A nanobody against a Bacteroidota glycolipid-binding protein

Target sequence: MDPIIWKGILYHSLEYFNLIENRENYVVISKIIGSFENTAYFVSYQITIDKNWLVQNFTVEYEVNGKKSNLKGLKNGNSWNINDTDRPEFSDFKYIDISLTPFTNTLPINNLNLPEGQSSEINVIYINILEDKIIPVKQQYTKIGKSGYIYENIPKNFKAQISVDDSGLVENYPGLFEKVYYK

Starting nanobody: QVQLQESGGGLVQPGGSLRLSCAASGFIFGLSGMSWVRQAPGEGREWVSGINNSGDSKDYADSVKGRFTIARDNVKNTLYLLMDSLKSDDTAVYYCAKRSGFYTPLSSLDKPSWGQGTQVTVSS

The site on this glycolipid-binding protein centres on its Pro155 to Lys159 stretch, with a hydrophobic patch around Leu10 and Leu176 and a partly polar surface around Tyr126 and Gln139. Numbering is sequential along each chain, with no antibody scheme.

Every structure and binding outcome here is a computer prediction rather than a measurement. Each step mutates the incumbent, the best binder so far, and only improvements carry forward.

1. What do L31I in CDR1 and N52L in CDR2 do? Prediction: affinity is much lower. Leu31 lies against the target's Leu10, Phe158, Gly175 and Leu176, and Asn52 against its Asn157. The mutant cannot be placed reliably, and either change could be responsible.

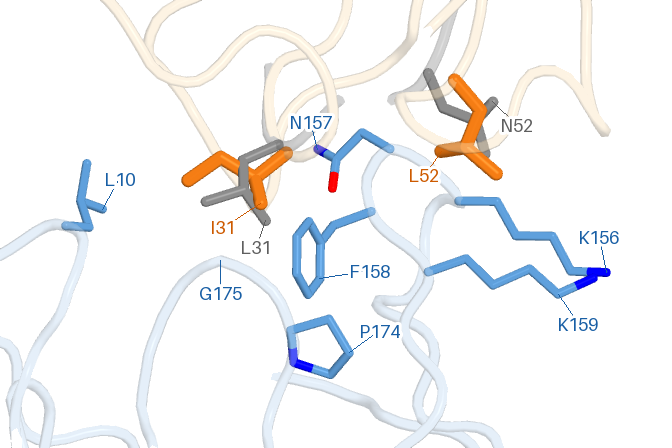
L31I and N52L near target Leu10, Asn157 and Phe158, with old side chains gray, new ones orange and target residues blue. In every panel, a dashed line is a polar contact in that particular model; the discussion ignores those that don't recur across predictions.

2. How about L31F with T104N in CDR3? Prediction: the pair is computed to be highly unfavorable. Phenylalanine may crowd the patch that leucine fits, while Thr104 originally makes a backbone hydrogen bond to target Asn157. No dependable structure shows what survives.

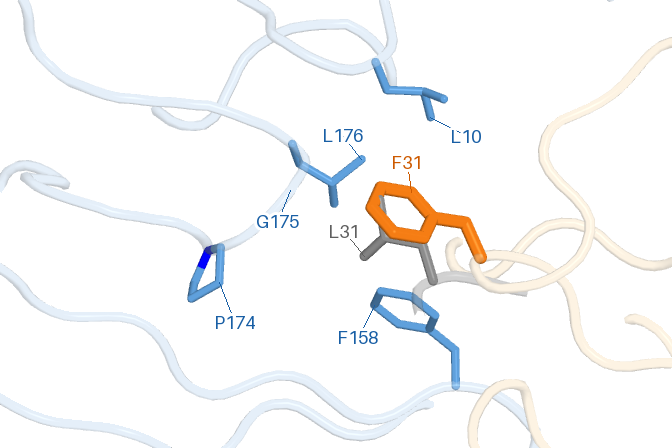
L31F near target Leu10, Phe158 and Leu176.

3. What follows from D56H in CDR2 and Y103T in CDR3? Prediction: much worse binding. Asp56 forms a salt bridge with target Lys159. Tyr103 rests on the target's Tyr126, Val137 and Asn153 and hydrogen-bonds to its Gln139 and Tyr151. The new arrangement is uncertain, but histidine lacks the negative charge and threonine the reach.

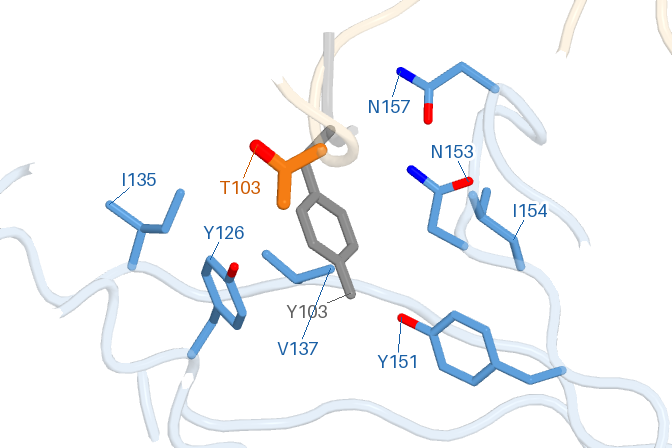
Y103T near target Tyr126, Val137 and Tyr151.

4. Do Y103H and K111R, both in CDR3, matter? Prediction: they are damaging. Arg111 preserves lysine's salt bridge to target Glu131. His103 retains the ring packing but loses the hydrogen bonds to target Gln139 and Tyr151, suggesting that tyrosine's hydroxyl counts.

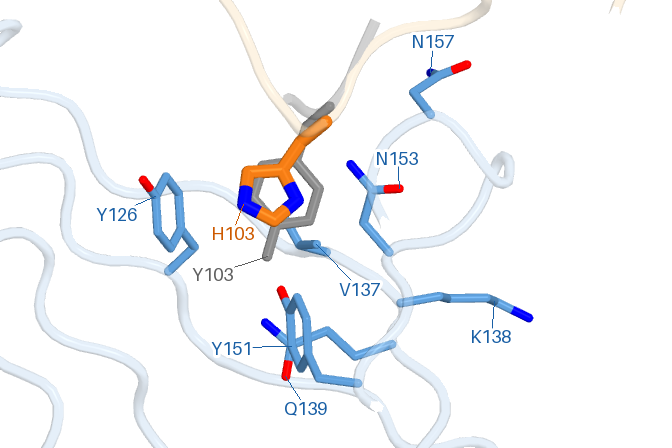
Y103H near target Tyr126, Gln139 and Tyr151.

5. What if CDR1 gains rings through I28F and L31F? Prediction: affinity is lower. Phe28 settles against target Ile9 and Leu10, where Ile28 makes little contact. Phe31 keeps target Phe158 and Leu176 but loses Leu10 and Gly175, so the larger residue seems to fit less well.

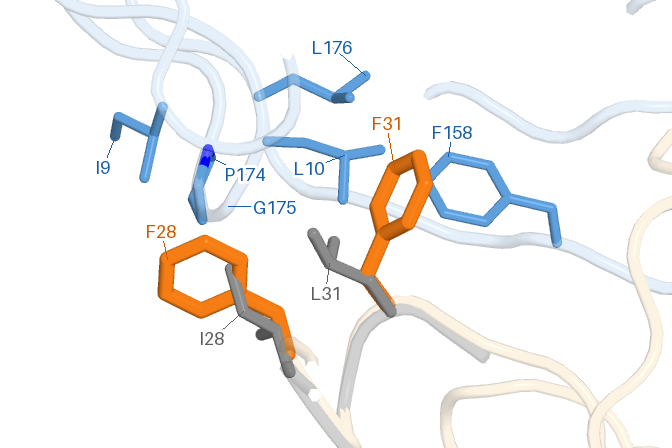
I28F and L31F near target Ile9, Leu10 and Phe158.

6. And I28R alone? Prediction: it is tolerated, with no clear gain. Ile28 grazes target Ile9 and Gly175, whereas arginine leans on target Leu10. Elsewhere, binder Lys111 approaches the like-charged target Lys133, possibly offsetting that contact.

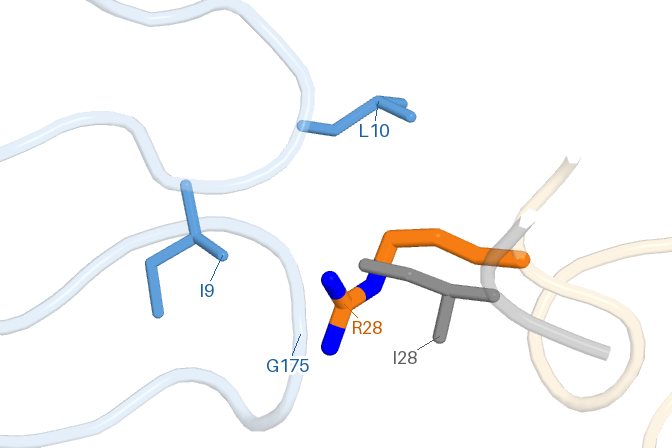
I28R near target Ile9, Leu10 and Gly175.

7. How does CDR3 respond to F102H and Y103W? Prediction: the pair is very harmful. Phe102 touches target Phe158 and makes backbone hydrogen bonds to target Asn153 and Asn157. Histidine is more polar, and the bulkier Trp103 lacks tyrosine's hydroxyl, but without a trustworthy placement these explanations remain guesses.

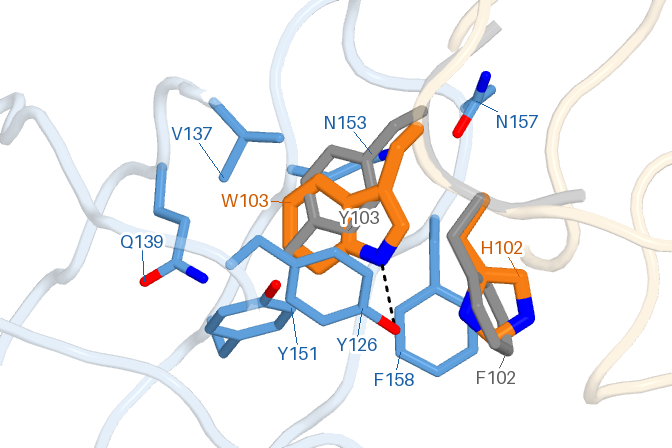
F102H and Y103W near target Tyr126, Tyr151 and Phe158.

8. What of D56N with F102W? Prediction: the design binds worse. Trp102 keeps phenylalanine's contacts and adds target Leu10 and Leu176. Asn56 replaces a like-charge encounter with target Glu152 by a hydrogen bond, but surrenders the salt bridge to target Lys159. That loss may outweigh the gains.

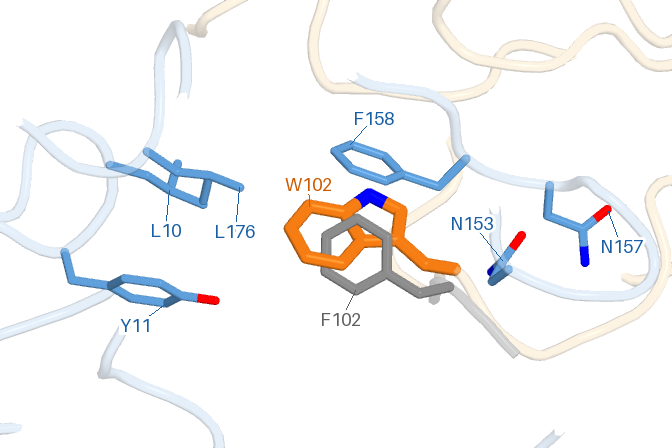
F102W near target Leu10, Phe158 and Leu176.

9. What does S54I do in CDR2? Prediction: it is advantageous, and joins the incumbent. Serine scarcely reaches target Lys159, while isoleucine packs against it. Lysine has a hydrocarbon stem beneath its charged tip, which probably suits a nonpolar neighbour.

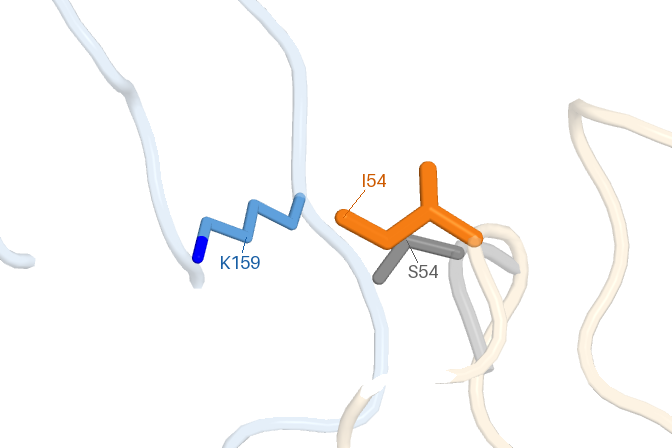
S54I beside target Lys159.

10. Does T104I in CDR3 make a difference? Prediction: affinity is essentially unchanged, so threonine stays. Both residues hydrogen-bond to target Asn157 through the backbone, which may explain the indifference to this side-chain swap.

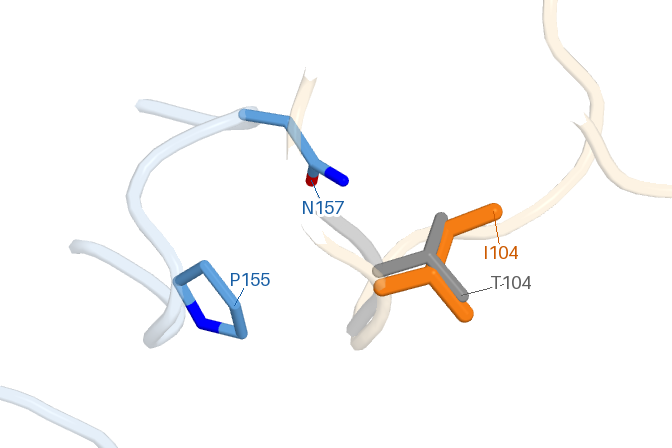
T104I near target Pro155 and Asn157.

11. What if D56Y and K111N remove two charges? Prediction: the result is strongly unfavorable. No reliable complex emerges. Lys111 by now only brushes target Glu131, so losing the salt bridge from Asp56 to target Lys159 is the likelier cause.

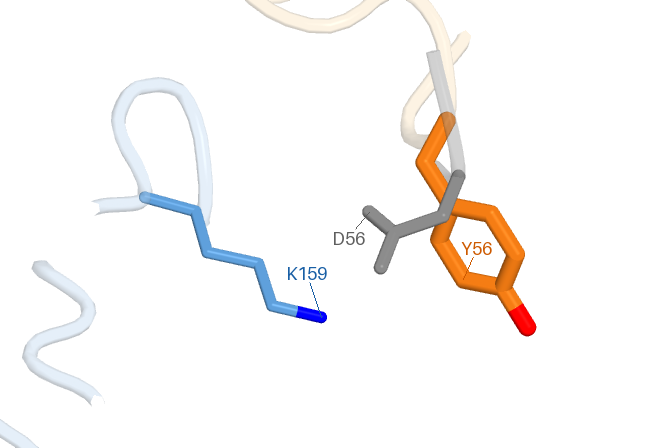
D56Y beside target Lys159.

12. How do G33A in CDR1 and S57N in CDR2 fare? Prediction: affinity is higher, and both enter the incumbent. Ala33 lightly touches target Asn157, where glycine has no lasting contact, and Asn57 keeps serine's hydrogen bond to the backbone of target Lys156. Binder Asn53 gains a backbone-to-backbone bond with target Asn157, so together they may seat the loops better.

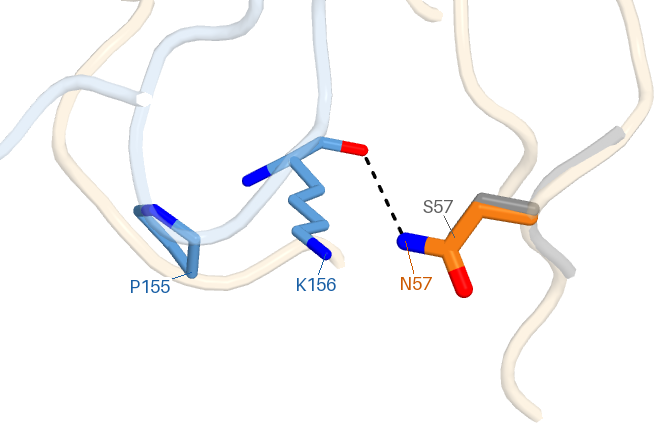
S57N near target Pro155 and Lys156.

13. What happens when I28R is paired with L106F in CDR3? Prediction: the pair is harmless but no better, and the incumbent stands. Arginine again turns glancing contacts into packing on target Leu10. Phe106 lies on target Asn157 as leucine does, and binder Ala33 closes on that residue without evident benefit.

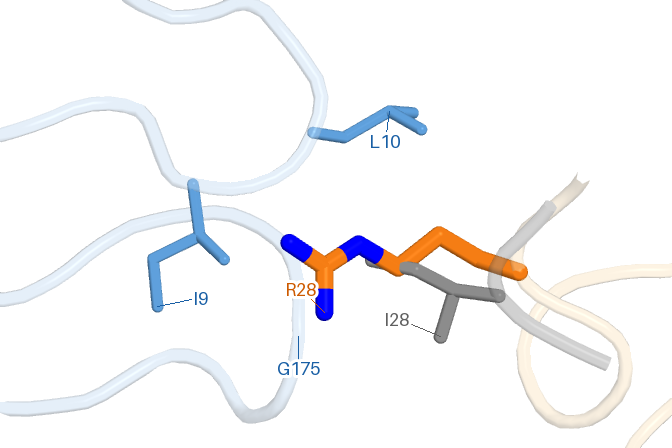
I28R near target Ile9, Leu10 and Gly175.

14. What about R99Q and T104I in CDR3? Prediction: they are helpful, and both are kept. Gln99 hydrogen-bonds to target Asn157, which arginine only skims. Binder Gly101 gains a backbone bond to Asn157 as positions 102 and 104 lose theirs, and Phe102 also loses its bond to target Asn153. Binder Ala33 and Tyr103 gain packing. Since T104I alone is neutral in step 10, glutamine plausibly contributes more, though the background differs.

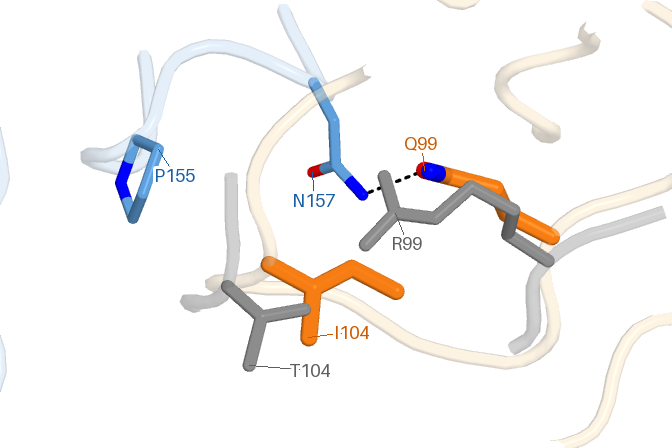
R99Q and T104I near target Pro155 and Asn157.

15. What comes of the polar mutations I54N and I104T? Prediction: binding is worse. Asn54 still lies against target Lys159, Thr104 regains hydrogen bonding to target Asn157, and binder Phe102 recovers its bond to target Asn153. These contacts do not explain the decline, though asparagine may suit lysine's stem less well.

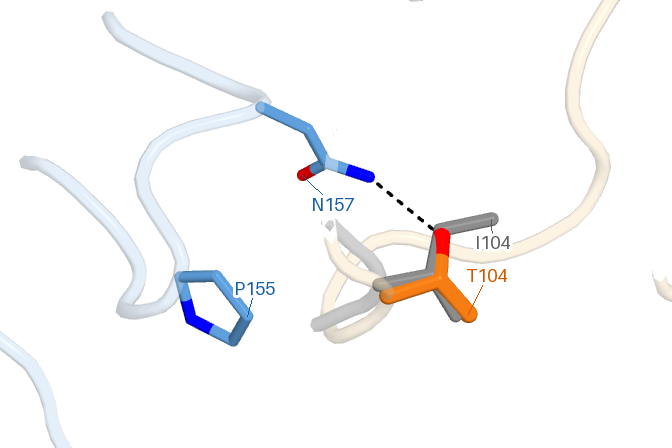
I104T near target Pro155 and Asn157.

16. How does the site receive L31D and N57D? Prediction: they are severely damaging. The mutant has no convincing placement. Asp31 would bring charge into leucine's hydrophobic patch, and Asp57 might not preserve asparagine's hydrogen bond to the backbone of target Lys156.

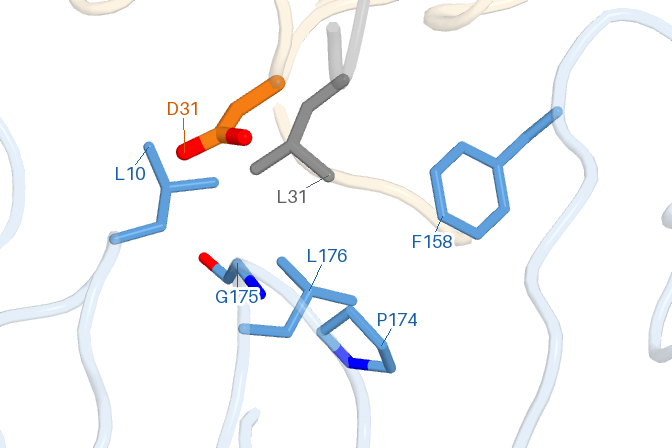
L31D near target Leu10, Phe158 and Leu176.

17. What do Y103L and P105S do to CDR3? Prediction: affinity is far lower. Leu103 abandons tyrosine's network and merely grazes target Leu176, while Ser105 loses proline's contact with target Pro155. The binder shifts, parting Leu31 from target Leu10 and breaking the bonds of Gln99 and Gly101 to target Asn157. The original pair apparently helps position the whole interface.

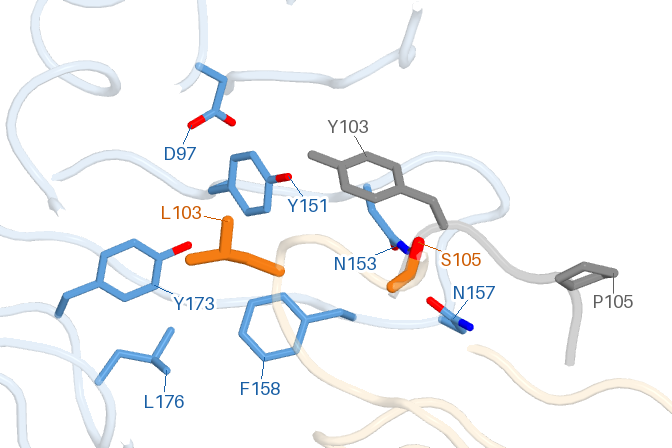
Y103L and P105S, with the old binder overlaid on the new pose, near target Tyr151, Asn157 and Leu176.

18. And G30I in CDR1 with N53Y in CDR2? Prediction: the design binds much worse. Gly30 has no persistent contact, but Asn53 touches target Phe158 and bonds to the backbone of target Asn157 and Lys159. Tyrosine may not fit there, or isoleucine may strain CDR1; the modelled complex is too uncertain to tell.

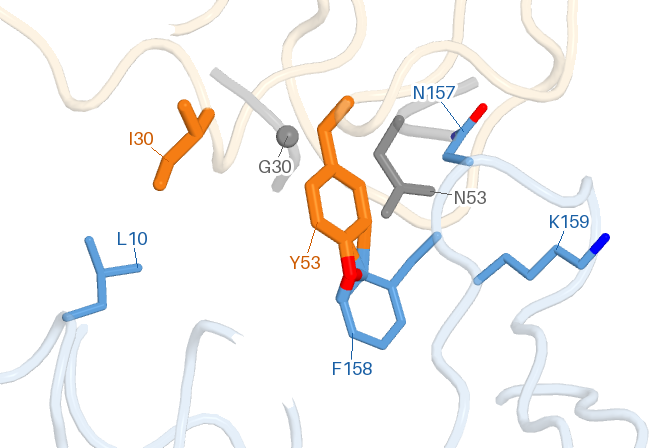
G30I and N53Y near target Leu10, Asn157, Phe158 and Lys159.

The best design comes from step 14, carries G33A, S54I, S57N, R99Q and T104I, and is predicted to bind far better than the start.

Its sequence: QVQLQESGGGLVQPGGSLRLSCAASGFIFGLSAMSWVRQAPGEGREWVSGINNIGDNKDYADSVKGRFTIARDNVKNTLYLLMDSLKSDDTAVYYCAKQSGFYIPLSSLDKPSWGQGTQVTVSS

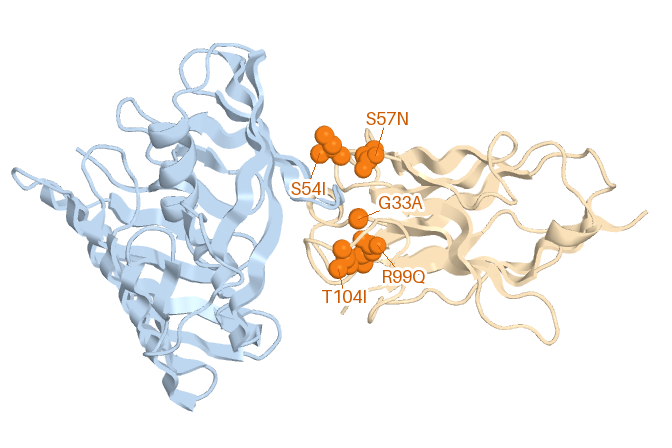
The final complex, target pale blue and binder pale orange, with side chains that differ from the start as orange spheres.

What, then, does this target want? The predictions favor leucine at binder position 31 for the hydrophobic patch, and tyrosine at 103 for both ring packing and hydrogen bonds. Around target Lys159, they favor nonpolar Ile54 and negatively charged Asp56. Along target Lys156 to Phe158, they favor neutral hydrogen-bonding residues in Asn53, Asn57 and Gln99, supported by small Ala33 and aromatic Phe102.

Binder positions 28, 104 and 106 allow some variation. The predictions discourage charge or extra bulk at 31, a large ring at 53, removing the charge at 56, and replacing Tyr103, although each of these warnings rests on paired mutations.